Researcher: The target is bacterial phosphoheptose isomerase 1: MKNFLKEYADKESQLITNLSATEFQKAIDILNDAYKKGKQIFIVGNGGSASTANHFVCDLGKNGVQKKGQRRFRIISLSDNTEKITAFGNDVAFEEIFSEQLENLMNDGDVLIVLSASGNSPNLIKACEFAEKKNAKIIGLTGFDGGKVMNFAHSNLIVQAESYEQIEDVHLMILHMIVSYYKVYPNVLTD

The starting binder is a nanobody, numbered sequentially along its chain: QVQLVESGGGSVQAGGSLRLSCAASGSLDSFRRVAWFRQAPGKGREGVAVIIQGPMYADAVKGRFTISQDNAKNTLYLQMNSLKPEDTAMYYCAAAGKGGGGSIFGEEGNYDYWGQGTQVTVSS

Computed backbone of the complex, before any changes:
Amino acid sequence: MKNFLKEYADKESQLITNLSATEFQKAIDILNDAYKKGKQIFIVGNGGSASTANHFVCDLGKNGVQKKGQRRFRIISLSDNTEKITAFGNDVAFEEIFSEQLENLMNDGDVLIVLSASGNSPNLIKACEFAEKKNAKIIGLTGFDGGKVMNFAHSNLIVQAESYEQIEDVHLMILHMIVSYYKVYPNVLTD
Amino acid sequence: QVQLVESGGGSVQAGGSLRLSCAASGSLDSFRRVAWFRQAPGKGREGVAVIIQGPMYADAVKGRFTISQDNAKNTLYLQMNSLKPEDTAMYYCAAAGKGGGGSIFGEEGNYDYWGQGTQVTVSS
Repeated sequence: MKNFLKEYADKESQLITNLSATEFQKAIDILNDAYKKGKQIFIVGNGGSASTANHFVCDLGKNGVQKKGQRRFRIISLSDNTEKITAFGNDVAFEEIFSEQLENLMNDGDVLIVLSASGNSPNLIKACEFAEKKNAKIIGLTGFDGGKVMNFAHSNLIVQAESYEQIEDVHLMILHMIVSYYKVYPNVLTD
Repeated sequence: QVQLVESGGGSVQAGGSLRLSCAASGSLDSFRRVAWFRQAPGKGREGVAVIIQGPMYADAVKGRFTISQDNAKNTLYLQMNSLKPEDTAMYYCAAAGKGGGGSIFGEEGNYDYWGQGTQVTVSS
């Protein structure tokens, strides 16, 4: 048991240490530009990554801008409306559950954040394809080799691992790091 | 079109070191991943080391091999220390702009460019 915990922790620490500062900066630049231009930010994920997507909406949307009177990020999860997910899944196809919601909501130049350990889920790829047609910027949080999401994303935050649990741990850490960044450097949104 | 040419292979006794080089004819930093694969006689190609966001290694070579990239020289390196007979293989340099595989190395078919290989032989 002690060796299992230590091996898990050592691998996790390596994954965090290997995060690309360049790709993180690209994600921040995309979000800064979207904020300054009043664009929407959509976030999507399946399963546990749906919960992570919904969590980030609260973190960024509520706490990313703390100054009273300053407008907040326009961040929206497409993983939080059971009615739309089940209706599109039942009446169209499960692979269309996110792209069909983007059809209603996404404007040209908006942002899509994709959370996918594999980077290969068909409904996320369909969302990427739709976002590309809208000239959206795409931020991918993935694992393994980046998956097919890597081919669409303008910022690729790839957790180079094959453990879904550790990939998803690090995805939440990245999203918390983004929120922490705006708390520490709030003036990047107004300059 | 990018050409990849490996060099630095050879014969060495167990415990020895070799440094492989992979010279690219174009800009190596334009690829989203660069990797070393190897193929032992009678086996398929397997990933050895890759750079995507940072360096990652196959378990069998962790702590012994180091992948690095010199973008000014358009050259990828593999420093191989503490070599074992099991490391005997043809070593290939590869580069890709695409993801889509189910491992940290991706799938062999997702690499756009391959070198011809350089032989590494490790004797007991």

How does it sit?

Modeller: Every structure and binding effect here comes from computation, not experiment. The binder's Arg33, in CDR1, forms a salt bridge with the target's Asp145. CDR2 lies against the target's Gln160 and Ile158, while glycine-rich CDR3 offers backbone hydrogen bonds to Asp145, Asn151 and Glu162.

Researcher: Will I52Y let the binder engage the target more strongly?

Modeller: No, far less strongly, by prediction. The binder's Ile52 nestles against the target's Asp145 and Gln160. With tyrosine, no reliable pose emerges, perhaps because the ring lacks room.

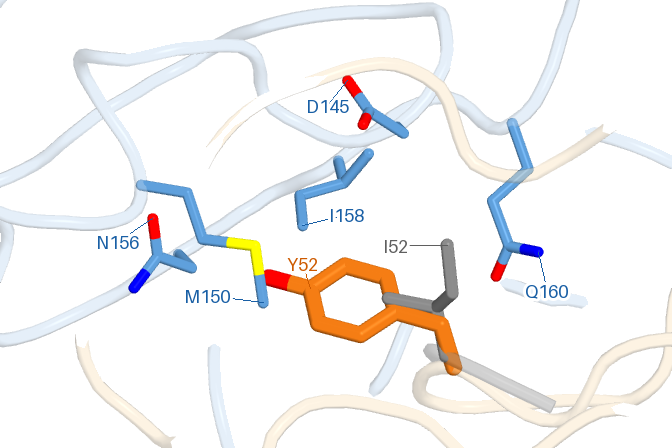
I52Y overlaid on the earlier pose near Asp145 and Gln160, with the old side chain gray, the new orange and target residues blue. Here and below, any dashes link polar atoms that lie close in one sampled model; the discussion ignores those that don't recur across predictions.

Researcher: What's G54N+S103N+I104P+G106S likely to do to binding?

Modeller: Likely diminish it greatly, leaving the placement uncertain. The binder's Ile104 touches the target's Phe144 and hydrogen-bonds through its backbone to Glu162. Proline could disrupt that, but four changes share the blame.

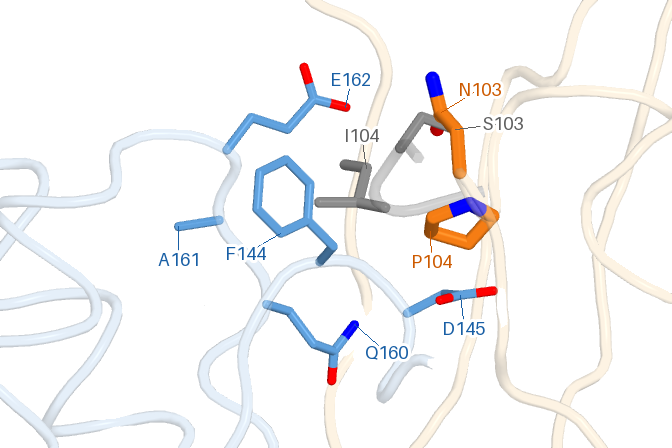
I104P and S103N overlaid on the earlier pose near the target's Phe144 and Glu162.

Researcher: True or false: compared with the running best, I52W+N110M changes binding very little.

Modeller: False; predicted binding deteriorates sharply, without a dependable pose. The binder's Asn110 only grazes the target, so a second large ring at 52 is the likelier culprit.

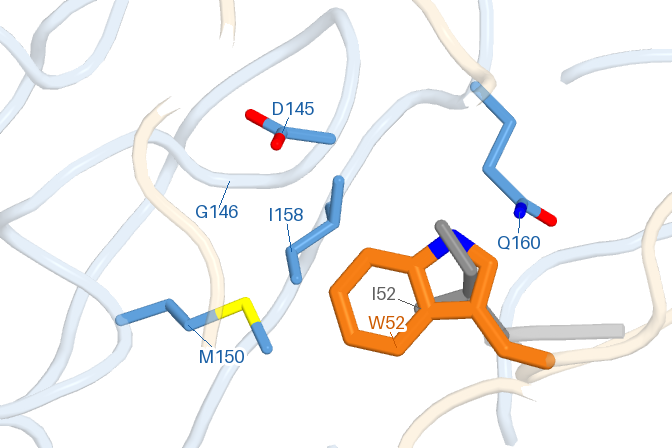
I52W near the target's Asp145, Met150 and Gln160.

Researcher: Will G106V strengthen the hold?

Modeller: No, it is predicted to weaken it. The binder's Gly106 merely brushes the target's Asp145, and the variant has no trustworthy pose. Contacts don't explain this; CDR3 may need glycine's flexibility.

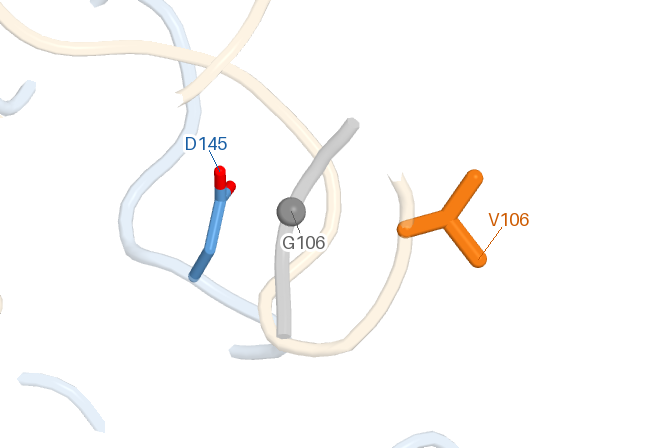
G106V overlaid on the earlier pose near the target's Asp145.

Researcher: What's G54Y likely to do?

Modeller: Likely enhance binding greatly, making this the running best. In CDR2, tyrosine keeps glycine's backbone hydrogen bond to the target's Gln160 and adds a ring against Gln160 and helical Asn18. Flat rings sit well on side-chain amides, which plausibly outweighs small losses elsewhere.

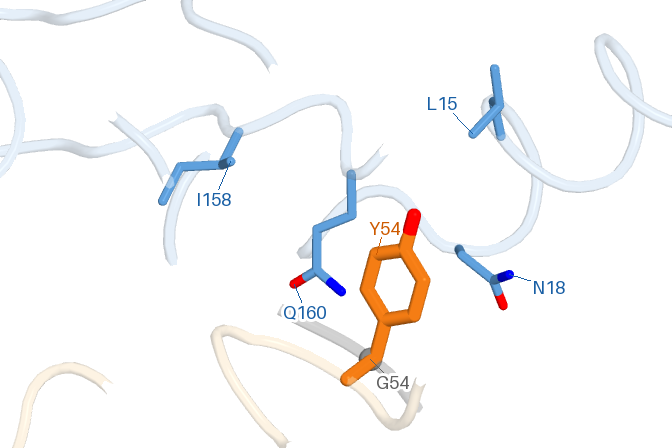
G54Y near the target's Asn18 and Gln160.

Researcher: True or false: G99E makes little difference.

Modeller: False; modelled binding deteriorates. The binder's Gly99, in CDR3, has a backbone hydrogen bond to the target's Asn151. Glutamate loses it and finds no lasting partner, possibly disfavored by the nearby Asp145.

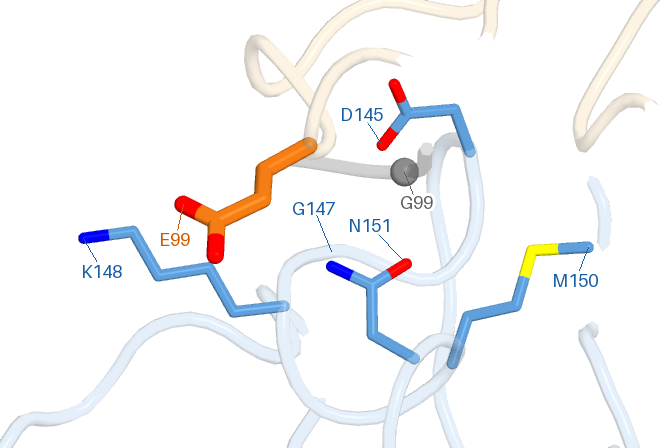
G99E near the target's Asp145 and Asn151.

Researcher: Will G97L+G99F let it engage more strongly?

Modeller: Yes, more strongly in the prediction, and both carry forward. The binder's Phe99 retains the bond to the target's Asn151 and covers Met150 and Ile158, greasy partners that suit a ring. Leu97 makes no stable contact, so Phe99 probably matters more, though neither appears alone.

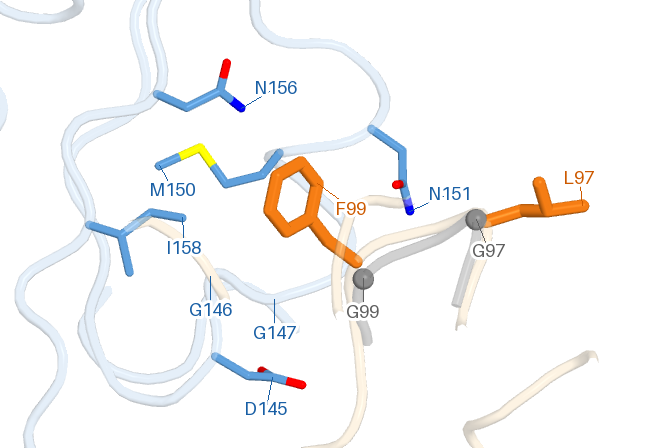
G99F and G97L, with the target's Met150, Asn151 and Ile158.

Researcher: What's Y54P+F99L+G101R+S103D likely to do?

Modeller: Likely diminish binding greatly; no convincing pose remains. Both newly added rings go, and bulky arginine replaces the binder's Gly101, whose backbone binds the target's Asp145. Any of these could hurt.

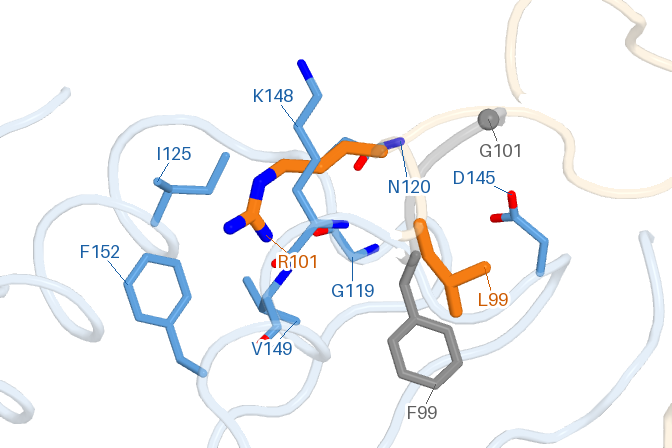
F99L and G101R overlaid on the earlier pose near the target's Asn120, Asp145 and Lys148.

Researcher: True or false: F99D+S103N leaves binding much the same.

Modeller: False; computed binding falls steeply. The binder's Asp99 reaches only the target's Gly147, abandoning Met150, Asn151 and Ile158, and the Gly101 bond to Asp145 disappears. Position 103 stays peripheral, so trading a ring for an acid seems the main cost.

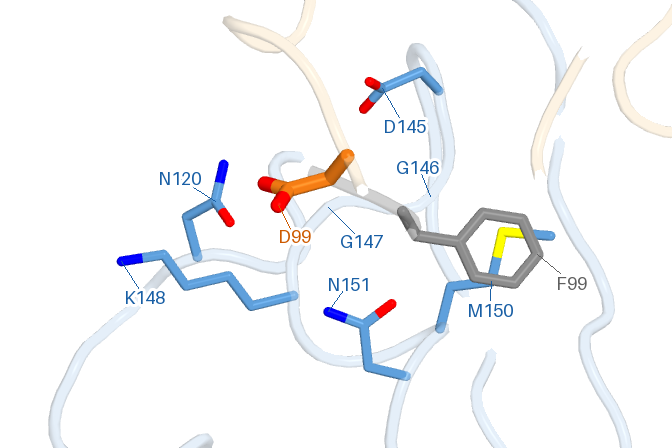
F99D near the target's Gly147, Met150 and Asn151.

Researcher: Will K98R+G100H+G102S+S103K tighten the interaction?

Modeller: Yes, it is predicted to, and all four join the running best. Where glycine hardly touched, the binder's Ser102 hydrogen-bonds to the target's Asp145 through backbone and side chain; a small hydroxyl suits a carboxylate. Lys103 rests against the oppositely charged Glu162, while Arg98 and His100 only skim the surface. The credit can't be divided.

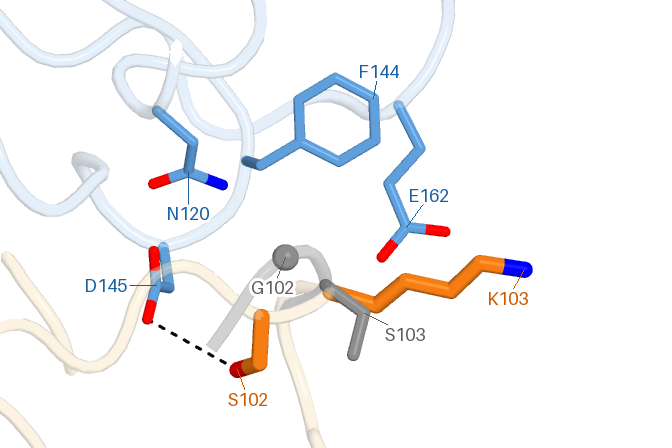
G102S and S103K near the target's Asp145 and Glu162.

Researcher: What's Y54F+G101F+S102K+I104V likely to do?

Modeller: Likely diminish binding greatly. The binder's Phe54 and Val104 preserve their predecessors' contacts, but positions 101 and 102 lose their hydrogen bonds to the target's Asp145, and Phe99 loses several contacts. The larger side chains probably displace the loop.

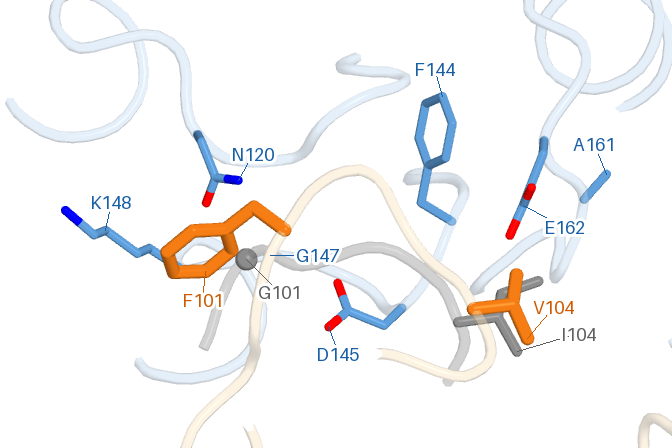
I104V and G101F near the target's Asn120, Phe144 and Asp145.

Researcher: True or false: F99M+H100W hardly affects binding.

Modeller: False; predicted binding deteriorates sharply. The binder's Met99 still meets the target's Met150 but misses Ile158, and Trp100 just grazes Lys148. Positions 101 and 102 also shed backbone bonds to Asp145, suggesting a shifted loop.

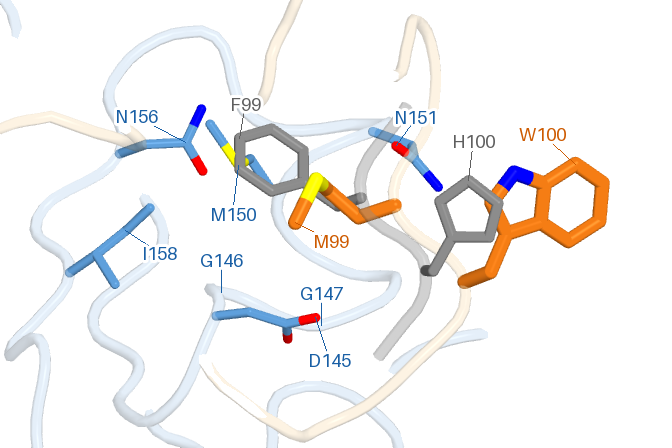
F99M and H100W, with the target's Asp145, Met150 and Ile158.

Researcher: Will S102I let it engage more strongly?

Modeller: No, far less strongly, the prediction says. Isoleucine has no hydroxyl, and even this position's backbone bonds to the target's Asp145 vanish. As a lone change, it argues that a small polar residue belongs here.

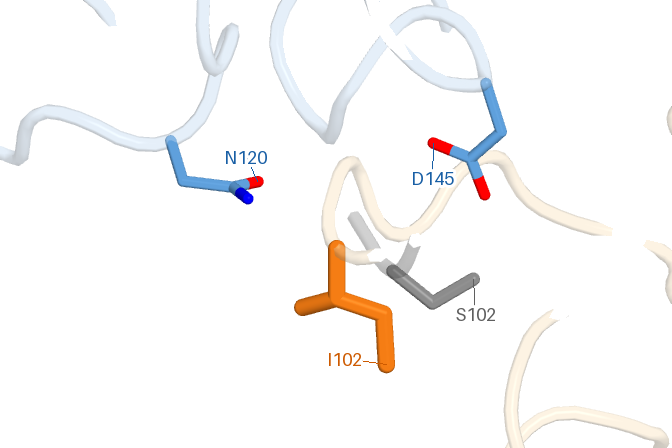
S102I near the target's Asn120 and Asp145.

Researcher: What's F99Y+S102K likely to do?

Modeller: Likely diminish binding greatly. The binder's Tyr99 keeps all of phenylalanine's contacts, whereas Lys102 retains only backbone bonding to the target's Asp145. That points to losing serine: opposite charge apparently can't replace its close fit.

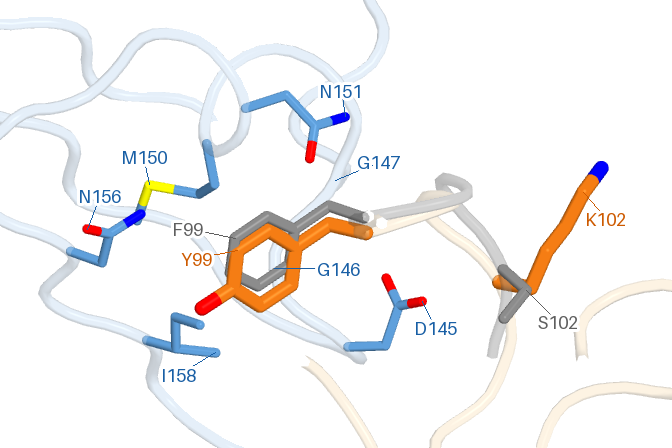
F99Y and S102K, with the target's Asp145, Met150 and Asn151.

Researcher: True or false: Y54Q+M56F+F99G+H100G changes binding very little.

Modeller: False; modelled binding drops heavily. The binder's Gln54 keeps tyrosine's partners, but Phe56 loosens contact with the target's Gln160, and Gly99 has no side chain to cover Met150. The unchanged Ser102 loses its bonds to Asp145, so it may depend on its neighbors.

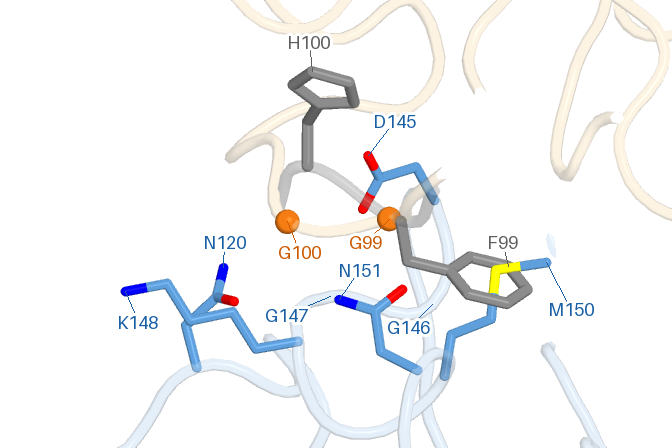
F99G and H100G near the target's Asp145, Gly147 and Met150.

Researcher: Will Y54G+F99G+H100G+N110D improve the grip?

Modeller: No, the predicted grip is far weaker. The binder's glycines at 54 and 99 keep their backbone bonds but surrender the ring contacts, and Ser102 loses backbone bonding to the target's Asp145. A new bond from Gly100 to the target's Gly147 apparently can't compensate, and Asp110 stays clear of the interface.

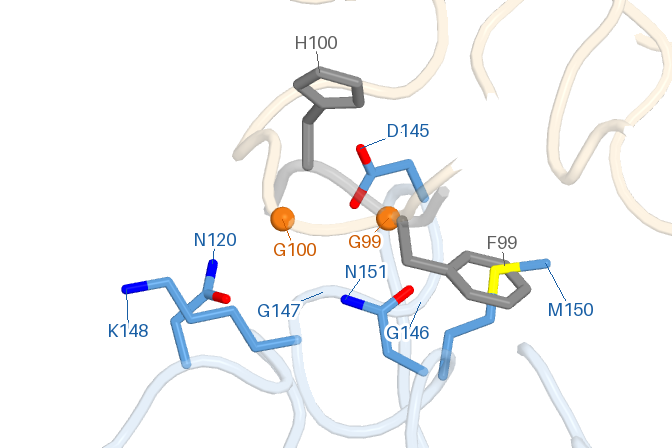
F99G and H100G beside the target's Gly147, Met150 and Asn151.

Researcher: Which design is best overall?

Modeller: The one carrying G54Y+G97L+K98R+G99F+G100H+G102S+S103K, with a confidently modelled interface and predicted binding far above the start: QVQLVESGGGSVQAGGSLRLSCAASGSLDSFRRVAWFRQAPGKGREGVAVIIQYPMYADAVKGRFTISQDNAKNTLYLQMNSLKPEDTAMYYCAAALRFHGSKIFGEEGNYDYWGQGTQVTVSS

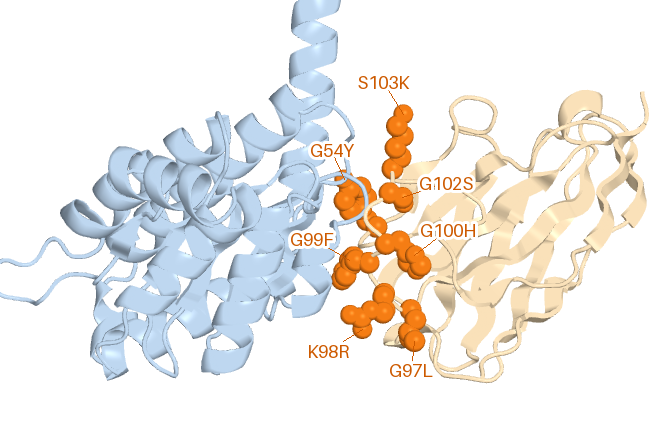
The final complex, target pale blue and binder pale orange, with side chains that differ from the start as orange spheres.

Researcher: What does this target want from a binder?

Modeller: The predictions favor hydrogen bonds around the target's Asp145, flanked by aromatic contacts. On the binder, that means Arg33 for the salt bridge, glycine at 101 and serine at 102. They favor tyrosine at 54 against the target's Asn18 and Gln160, and phenylalanine at 99 over Met150 and Ile158. Aliphatic side chains at 52 and 104 complete the interface, and lysine at 103 may help beside Glu162. They disfavor large rings at 52, acids at 99, bulk at 101 or 102, and valine at 106, though several of those lessons rest on combined changes.